Engineer: A lone phenylalanine stands out among the helices of this site on Prp, a ribosomal processing cysteine protease from Natranaerobius.

The target sequence is MIQVEVYRKKGKICGFKVEGHADYAREGEDIVCAAISALSLTGVFASEKLCNLSKQITQPEEGLLSLEMPTGLDEQQQQTYEIILETVIIGIYETAKNYPDYINIEDEGGEYSWN

The starting minibinder is SSVKKVLKKRLKEVKEFVEDTFGDEENVAAAKVFLGASFILAVVELAASGVSDSELLSFSGGSFKDFLLNIFKKIIKAKSIDEAFDLIKEEIDS

Predicted structure:
Amino acid sequence: MIQVEVYRKKGKICGFKVEGHADYAREGEDIVCAAISALSLTGVFASEKLCNLSKQITQPEEGLLSLEMPTGLDEQQQQTYEIILETVIIGIYETAKNYPDYINIEDEGGEYSWN
Amino acid sequence: SSVKKVLKKRLKEVKEFVEDTFGDEENVAAAKVFLGASFILAVVELAASGVSDSELLSFSGGSFKDFLLNIFKKIIKAKSIDEAFDLIKEEIDS
Repeated sequence: MIQVEVYRKKGKICGFKVEGHADYAREGEDIVCAAISALSLTGVFASEKLCNLSKQITQPEEGLLSLEMPTGLDEQQQQTYEIILETVIIGIYETAKNYPDYINIEDEGGEYSWN
Repeated sequence: SSVKKVLKKRLKEVKEFVEDTFGDEENVAAAKVFLGASFILAVVELAASGVSDSELLSFSGGSFKDFLLNIFKKIIKAKSIDEAFDLIKEEIDS
């Protein structure tokens, strides 16, 4: 099962952590693992390019990947980072909706709302 | 195949949404992220809709992870939304 933790401050997303394996199918044939890996890495690479950040932890050890908003971003960089995180987390939630037995999402401290 | 047709239709819809939402070159980086994430979701939705895993795997060349990451790598290198769209479309047709 993939474990996802979503971090929020005052309702705004500020990071997430992904760990584990879906075990939906074997490696390379597992659409659930592939989707979560691609979405998570999209978030890491986009934040590096768009917010001019040095390399973050991008290769999960044993299926671990985390992304947290750094300090020191200007207002535009912070807004861009939040859009990236929100886009990735929406993708993870939609994947979990389609494969609920394979992904667990913990999103304490905030309410996920897409109004 | 029907997989290619469905994904190309979805890609066109996503491109139109991205162009309407972001519009200008100043938002290209954010628009590429939305385009990439939306396409990944389209693949997930197609898989959940009852297309066999074997048909979808054949389309992806035997590895969903490699297919999705290859698309993402191409999108990151694209200099415009039109280029990103064309690179994804080319990957669907391959």

Analyst: All structures and outcomes here come from computed predictions, not measurements. The model cannot place the starting binder reliably, so its contacts are unknown.

Engineer: Take A to L at position 29, A to K at 37 and A to V at 47, all in binder helix 2. Do they help or hurt?

Analyst: They hurt predicted binding. The placement stays uncertain, so no contact explains why.

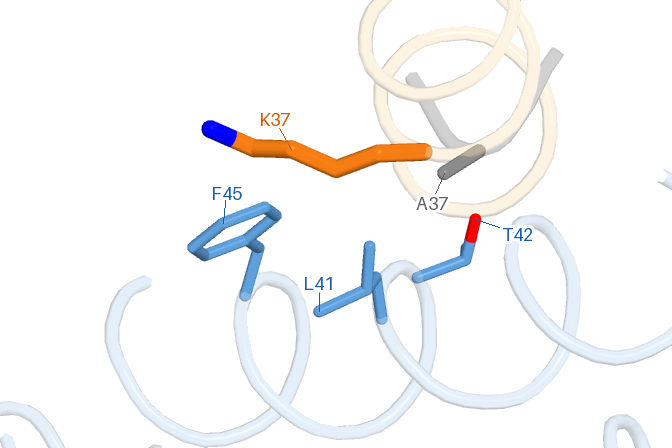
A to K at position 37 near target L41, T42 and F45, with the old binder laid onto the new pose, the old side chain gray, the new one orange and target residues blue. Throughout, dashed lines are the polar contacts of just the one model drawn; the text counts only contacts that most of the models share.

Engineer: Do I to A at position 40 and L to G at 41, in helix 2, plus D to E at 53, in helix 3, make the starting binder stickier?

Analyst: No, it is predicted to be less sticky, and remains unplaced. Glycine tends to destabilize helices, but its share of the loss is unknown.

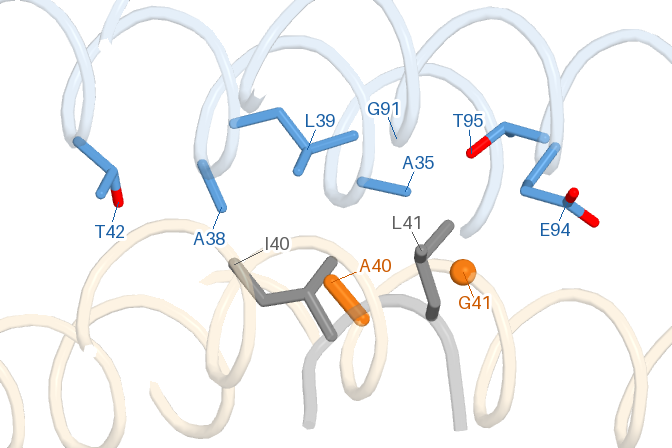
I to A at position 40 and L to G at 41, with target A35, L39, G91 and E94.

Engineer: Is it true that V to H at position 33, I to Y at 40 and, in helix 4, F to M at 64 would leave binding unaffected?

Analyst: No, predicted binding drops below the start. With no trustworthy pose, the cause stays open.

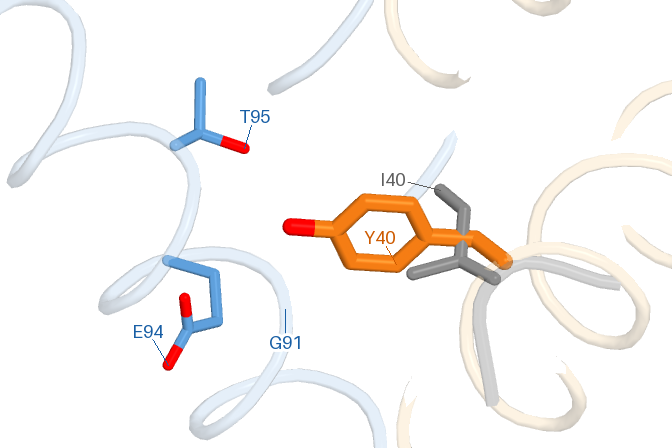
I to Y at position 40 near target G91, E94 and T95, with the old binder laid onto the new pose.

Engineer: How's binding affected by V to L at position 44 alone, in helix 2?

Analyst: Negatively, in the prediction. Leucine is longer than valine, but the pose is too uncertain to show whether it crowds anything.

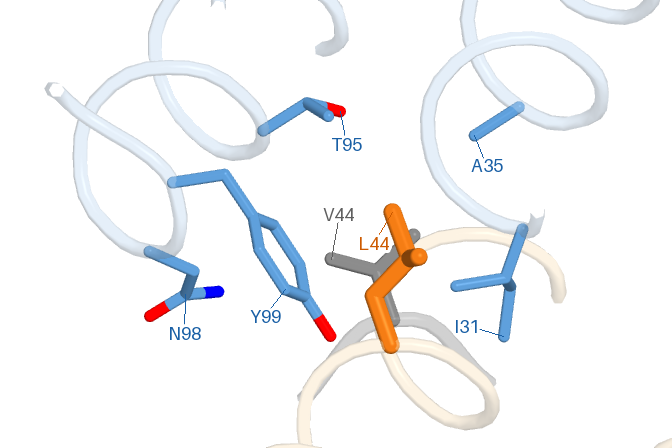
V to L at position 44, with target T95, N98 and Y99.

Engineer: Does the variant with A to K at position 48, L to A at 57 and F to M at 64 hold on more tightly?

Analyst: Seemingly not; its modelled grip loosens. There are no dependable contacts to interpret.

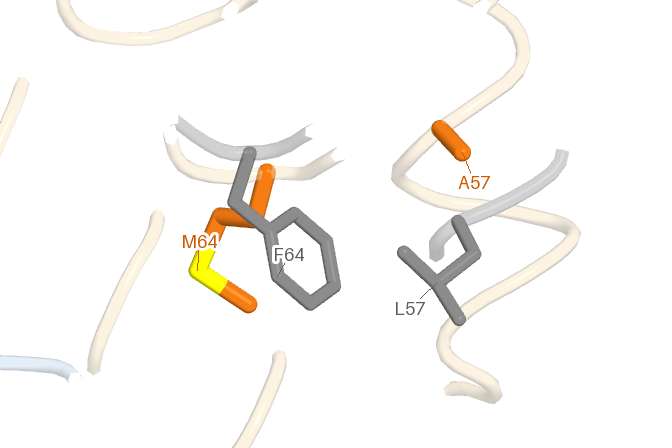
F to M at position 64 and L to A at 57, with the old binder laid onto the new pose and no target residue close enough to draw.

Engineer: Do A to M at position 37, A to L at 47 and, in helix 4, F to Y at 72 help or hurt?

Analyst: They are predicted to hurt. All three add bulk without settling the pose, and the start remains the best design so far.

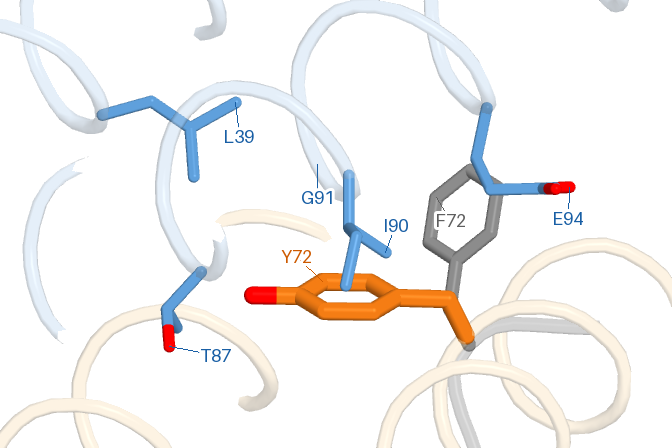
F to Y at position 72 near target L39, T87 and E94, with the old binder laid onto the new pose.

Engineer: Does A to M at position 29 make the binder stickier?

Analyst: Yes, stickier by prediction, and this becomes the best design so far. The binder now has a credible placement, with M29 against target A46, K49 and L50. Methionine's long, flexible side chain probably reaches nonpolar surface that alanine cannot. Leucine here came with other mutations, so the two cannot be compared cleanly.

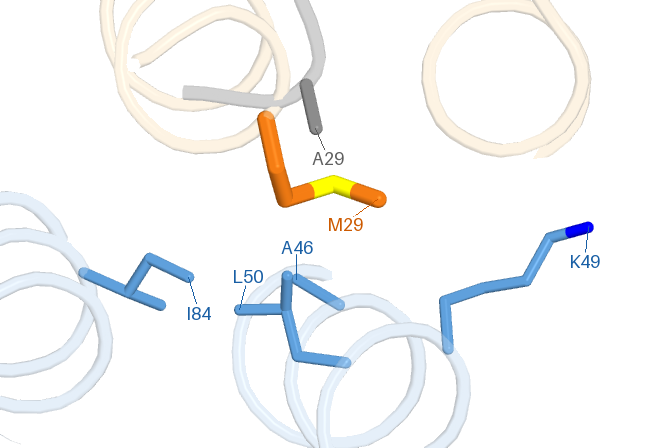
A to M at position 29, with target A46, K49 and L50.

Engineer: In that design, binder I40 contacts target A35, A38 and L39, D53 grazes target Y24, and F72 lies against target A38 and T42. Is it true that I to V at position 40, D to E at 53 and F to N at 72 would leave binding unaffected?

Analyst: No, predicted binding rises sharply, and all three carry forward. V40 keeps target A35 and L39, E53 brushes Y24 and I31, and N72 hydrogen-bonds to T42. Binder N27 also gains a hydrogen bond to target T80, while binder A48 and I76 meet target Y99 and T42, respectively. Smaller side chains may let the helices seat closer, and an amide suits threonine's hydroxyl, but no mutation earns the credit alone.

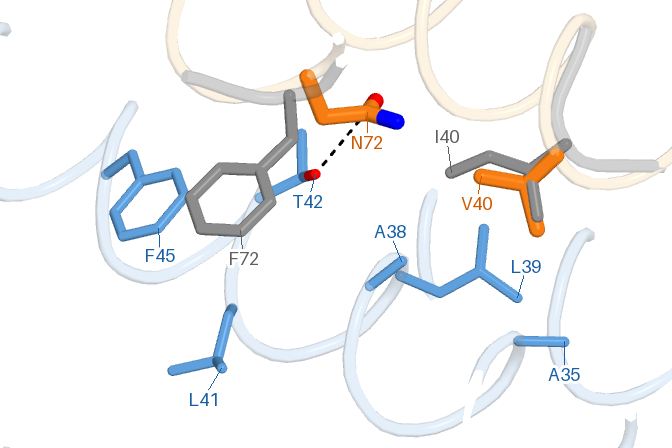
I to V at position 40 and F to N at 72, with target A35, A38, L39 and T42.

Engineer: Binder F34 rests on target T87, L68 on A34, and N72 bonds to T42. How's binding affected by F to I at position 34, L to Y at 68 and N to S at 72?

Analyst: Very negatively, as modelled. I34 keeps target T87, Y68 spreads over A34, A35 and A38, and S72 still bonds to T42 while touching F45. Binder K65 swaps target A34 for a salt bridge with E27, and binder L69 leaves target A38 and L41 for F45. The bulky tyrosine may displace helix 4, though it isn't tested alone.

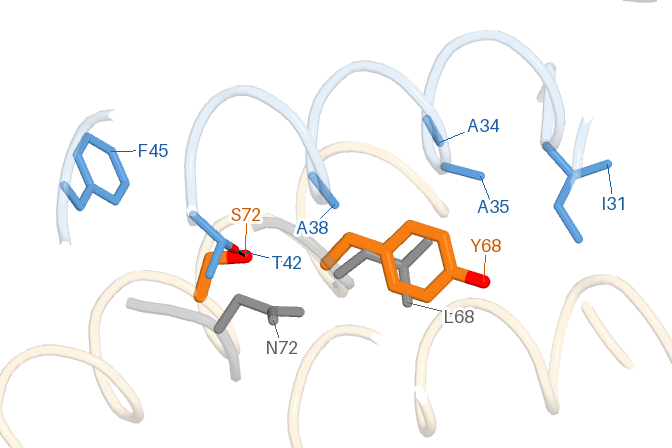
L to Y at position 68 and N to S at 72, with target A34, A35, A38, T42 and F45.

Engineer: Binder F64 lies against target E29 and I31, with a backbone-to-backbone hydrogen bond to G28. Does the variant with only F to M at position 64 hold on more tightly?

Analyst: Seemingly not; its predicted grip loosens greatly. M64 trades those contacts for target A34, and binder E53 ends up near the like charge of target E29. Binder N27 and A48 lose target T80 and Y99. The flat, rigid ring probably braces the binder against this loop better than a flexible chain can.

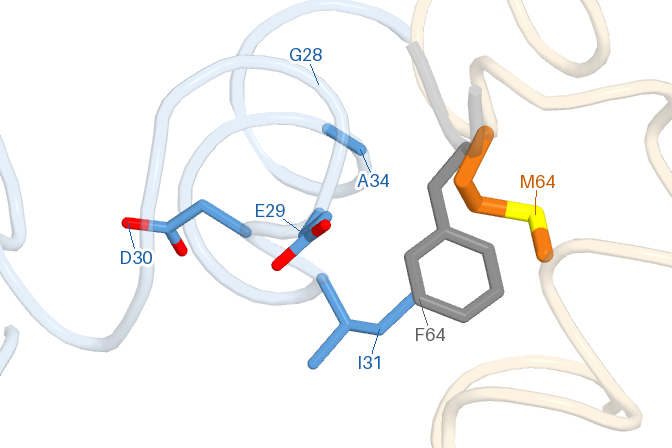
F to M at position 64, with target G28, E29, I31 and A34.

Engineer: Binder L41 sits against target G91 and E94, A47 against I31, and N72 bonds to T42. Do L to F at position 41, A to M at 47 and N to K at 72 help or hurt?

Analyst: They hurt predicted binding badly, and the model can no longer place the binder. Each side chain grows, so crowding is plausible but unconfirmed.

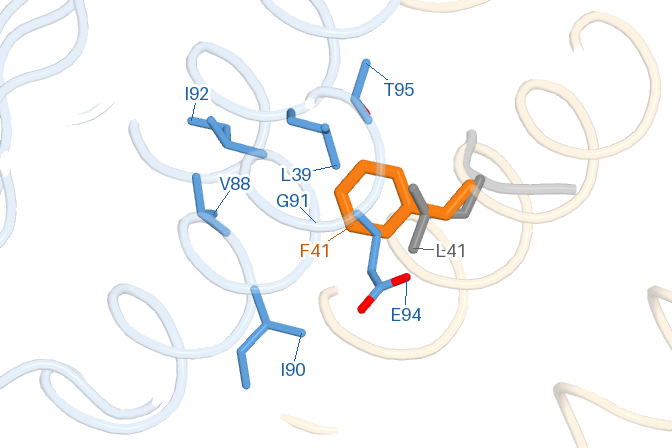
L to F at position 41 near target G91, E94 and T95, with the variant laid onto the earlier design's pose.

Engineer: Binder L57 touches target E29, and binder L69 touches target A38 and L41. Does L to F at position 41, with L to Q at 57 and L to V at 69, make the binder stickier?

Analyst: No, far less sticky in the model. F41 keeps target E94 but loses G91, Q57 only skims E29, and V69 adds F45. Binder K65 gains target S37, while binder A48 loses target Y99. A ring may fit poorly over the glycine, or glutamine may weaken the loop contact.

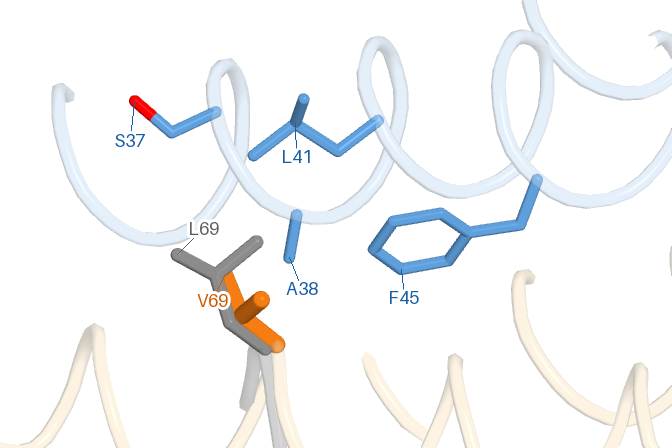
L to V at position 69, with target S37, A38, L41 and F45.

Engineer: Binder K65, in helix 4, touches target A34. Is it true that K to L at position 65 would leave binding unaffected?

Analyst: No, binding is expected to drop. L65 still touches target A34, and binder E53 even gains a hydrogen bond to target Y24, so the contacts don't explain the loss.

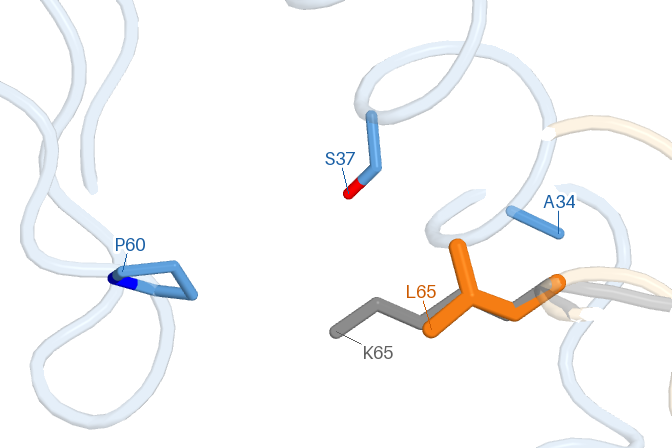
K to L at position 65, with target A34, S37 and P60.

Engineer: Binder S60, in helix 3, has no lasting contact with the target. How's binding affected by S to A at position 60?

Analyst: It isn't, really, in the prediction. Alanine makes no lasting contact either, which likely explains the indifference. Serine stays.

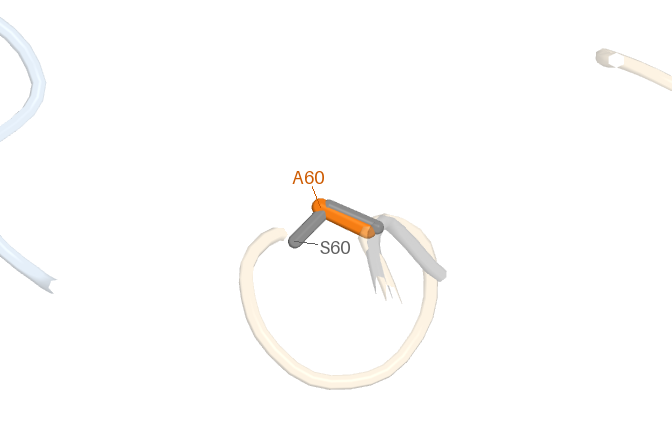
S to A at position 60, with no target residue close enough to draw.

Engineer: Binder V18, in helix 1, makes no stable target contact, F34 meets target T87, and L69 meets target A38 and L41. Does the variant with V to I at position 18, F to V at 34 and L to V at 69 hold on more tightly?

Analyst: Seemingly yes, by prediction, making it the best design so far. I18 stays off the interface, V34 only grazes target T87, and V69 touches S37, A38, L41 and F45. Binder K65 gains target S37 too. The shorter valine may let helix 4 nestle closer, but it also appeared in a much poorer variant, so the gain belongs to the set.

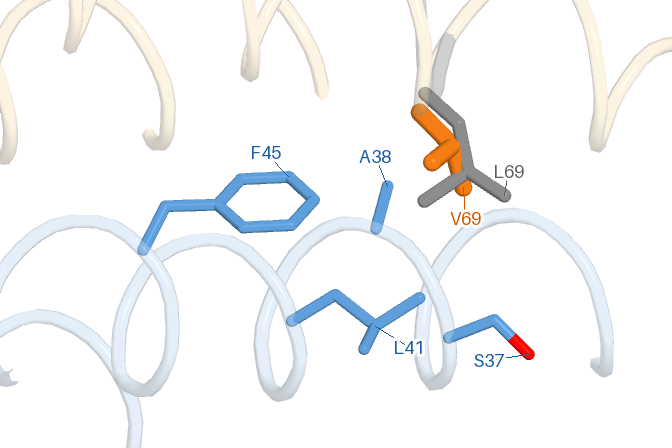
L to V at position 69, with target S37, A38, L41 and F45.

Engineer: Binder V40 touches target A35 and L39, and F64 holds the G28 to I31 stretch. Binder A48 lies against target N98 and Y99, its backbone bonding to Y99. Do V to T at position 40, A to K at 48 and F to M at 64 help or hurt?

Analyst: They hurt greatly, as computed. T40 keeps its neighbors but brings a hydroxyl to a nonpolar patch. K48 is left with a hydrogen bond to target N98's backbone, and M64 keeps G28 and I31 but loses E29. Binder N27 and V44 lose target T80 and T95. Methionine at 64 was costly alone, so the other two may not be to blame.

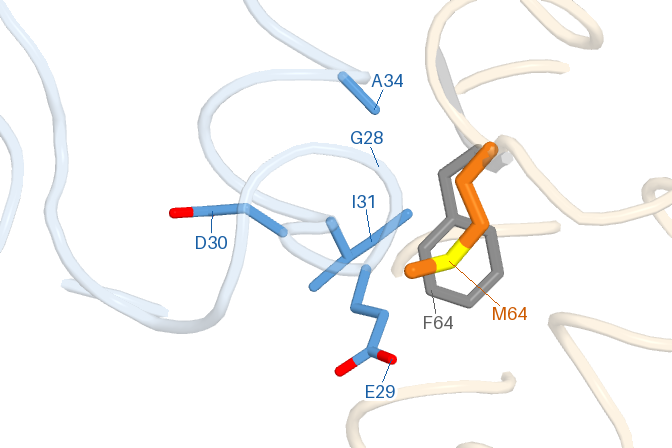
F to M at position 64, with target G28, E29 and I31.

Engineer: Binder V44 contacts target T95, N98 and Y99, F64 holds that same stretch, and N72 touches and bonds to target T42. Do V to I at position 44, F to M at 64 and N to K at 72 make the binder stickier?

Analyst: No, much less sticky by prediction, and the pose becomes unreliable. Both variants with lysine at 72 lose their placement, hinting at a poor fit beside target T42, though it never comes alone.

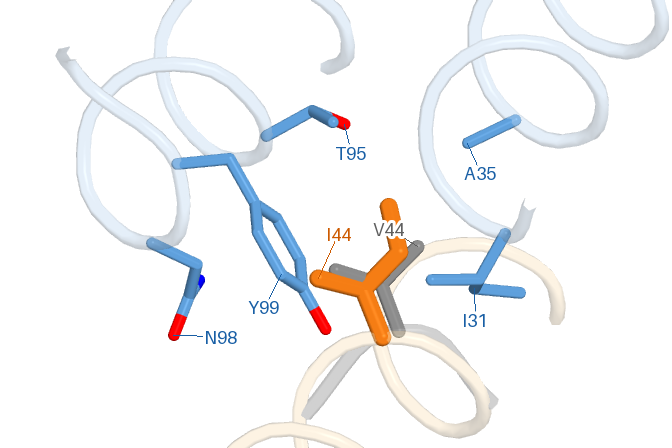
V to I at position 44 near target T95, N98 and Y99, with the variant laid onto the earlier design's pose.

Engineer: Which design is best overall?

Analyst: The one carrying I18, M29, V34, V40, E53, V69 and N72. Its interface is confidently modelled, and its predicted binding is far better than the start's.

Its sequence is SSVKKVLKKRLKEVKEFIEDTFGDEENVMAAKVVLGASFVLAVVELAASGVSESELLSFSGGSFKDFLVNINKKIIKAKSIDEAFDLIKEEIDS

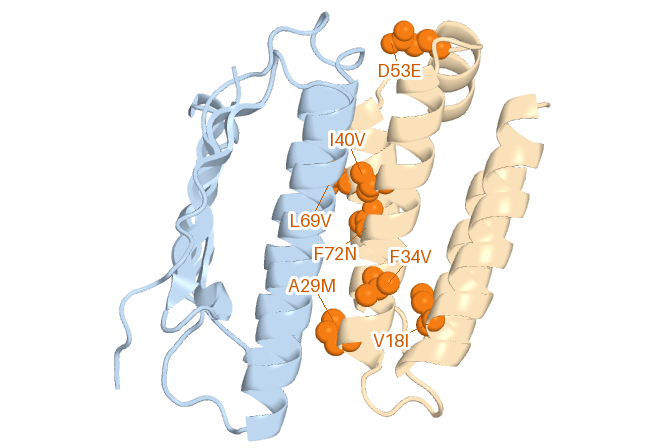
The whole final complex, with the target pale blue, the binder pale orange and side chains that differ from the start as orange spheres.

Engineer: So what does this target want from a binder?

Analyst: The predictions favor a mostly nonpolar face on helices 2 and 4. The clearest preferences, each tested alone, are methionine over alanine at 29, against target A46 and K49, phenylalanine over methionine at 64, against target E29 and I31, and lysine over leucine at 65.

Less direct evidence favors compact side chains along helix 2: V33 against target T42, I84 and T87, V40 against A35 and L39, L41 over G91 and E94, A47 beside I31, and V44 and A48 at N98 and Y99. On helix 4, binder V69, K73 and I76 gather around target F45. Two binder asparagines supply hydrogen bonds, N72 to target T42 and N27 to target T80.

The predictions discourage giving up the ring at 64 and, more tentatively, adding bulk at 41, 44, 47, 48 or 68, or putting lysine at 72.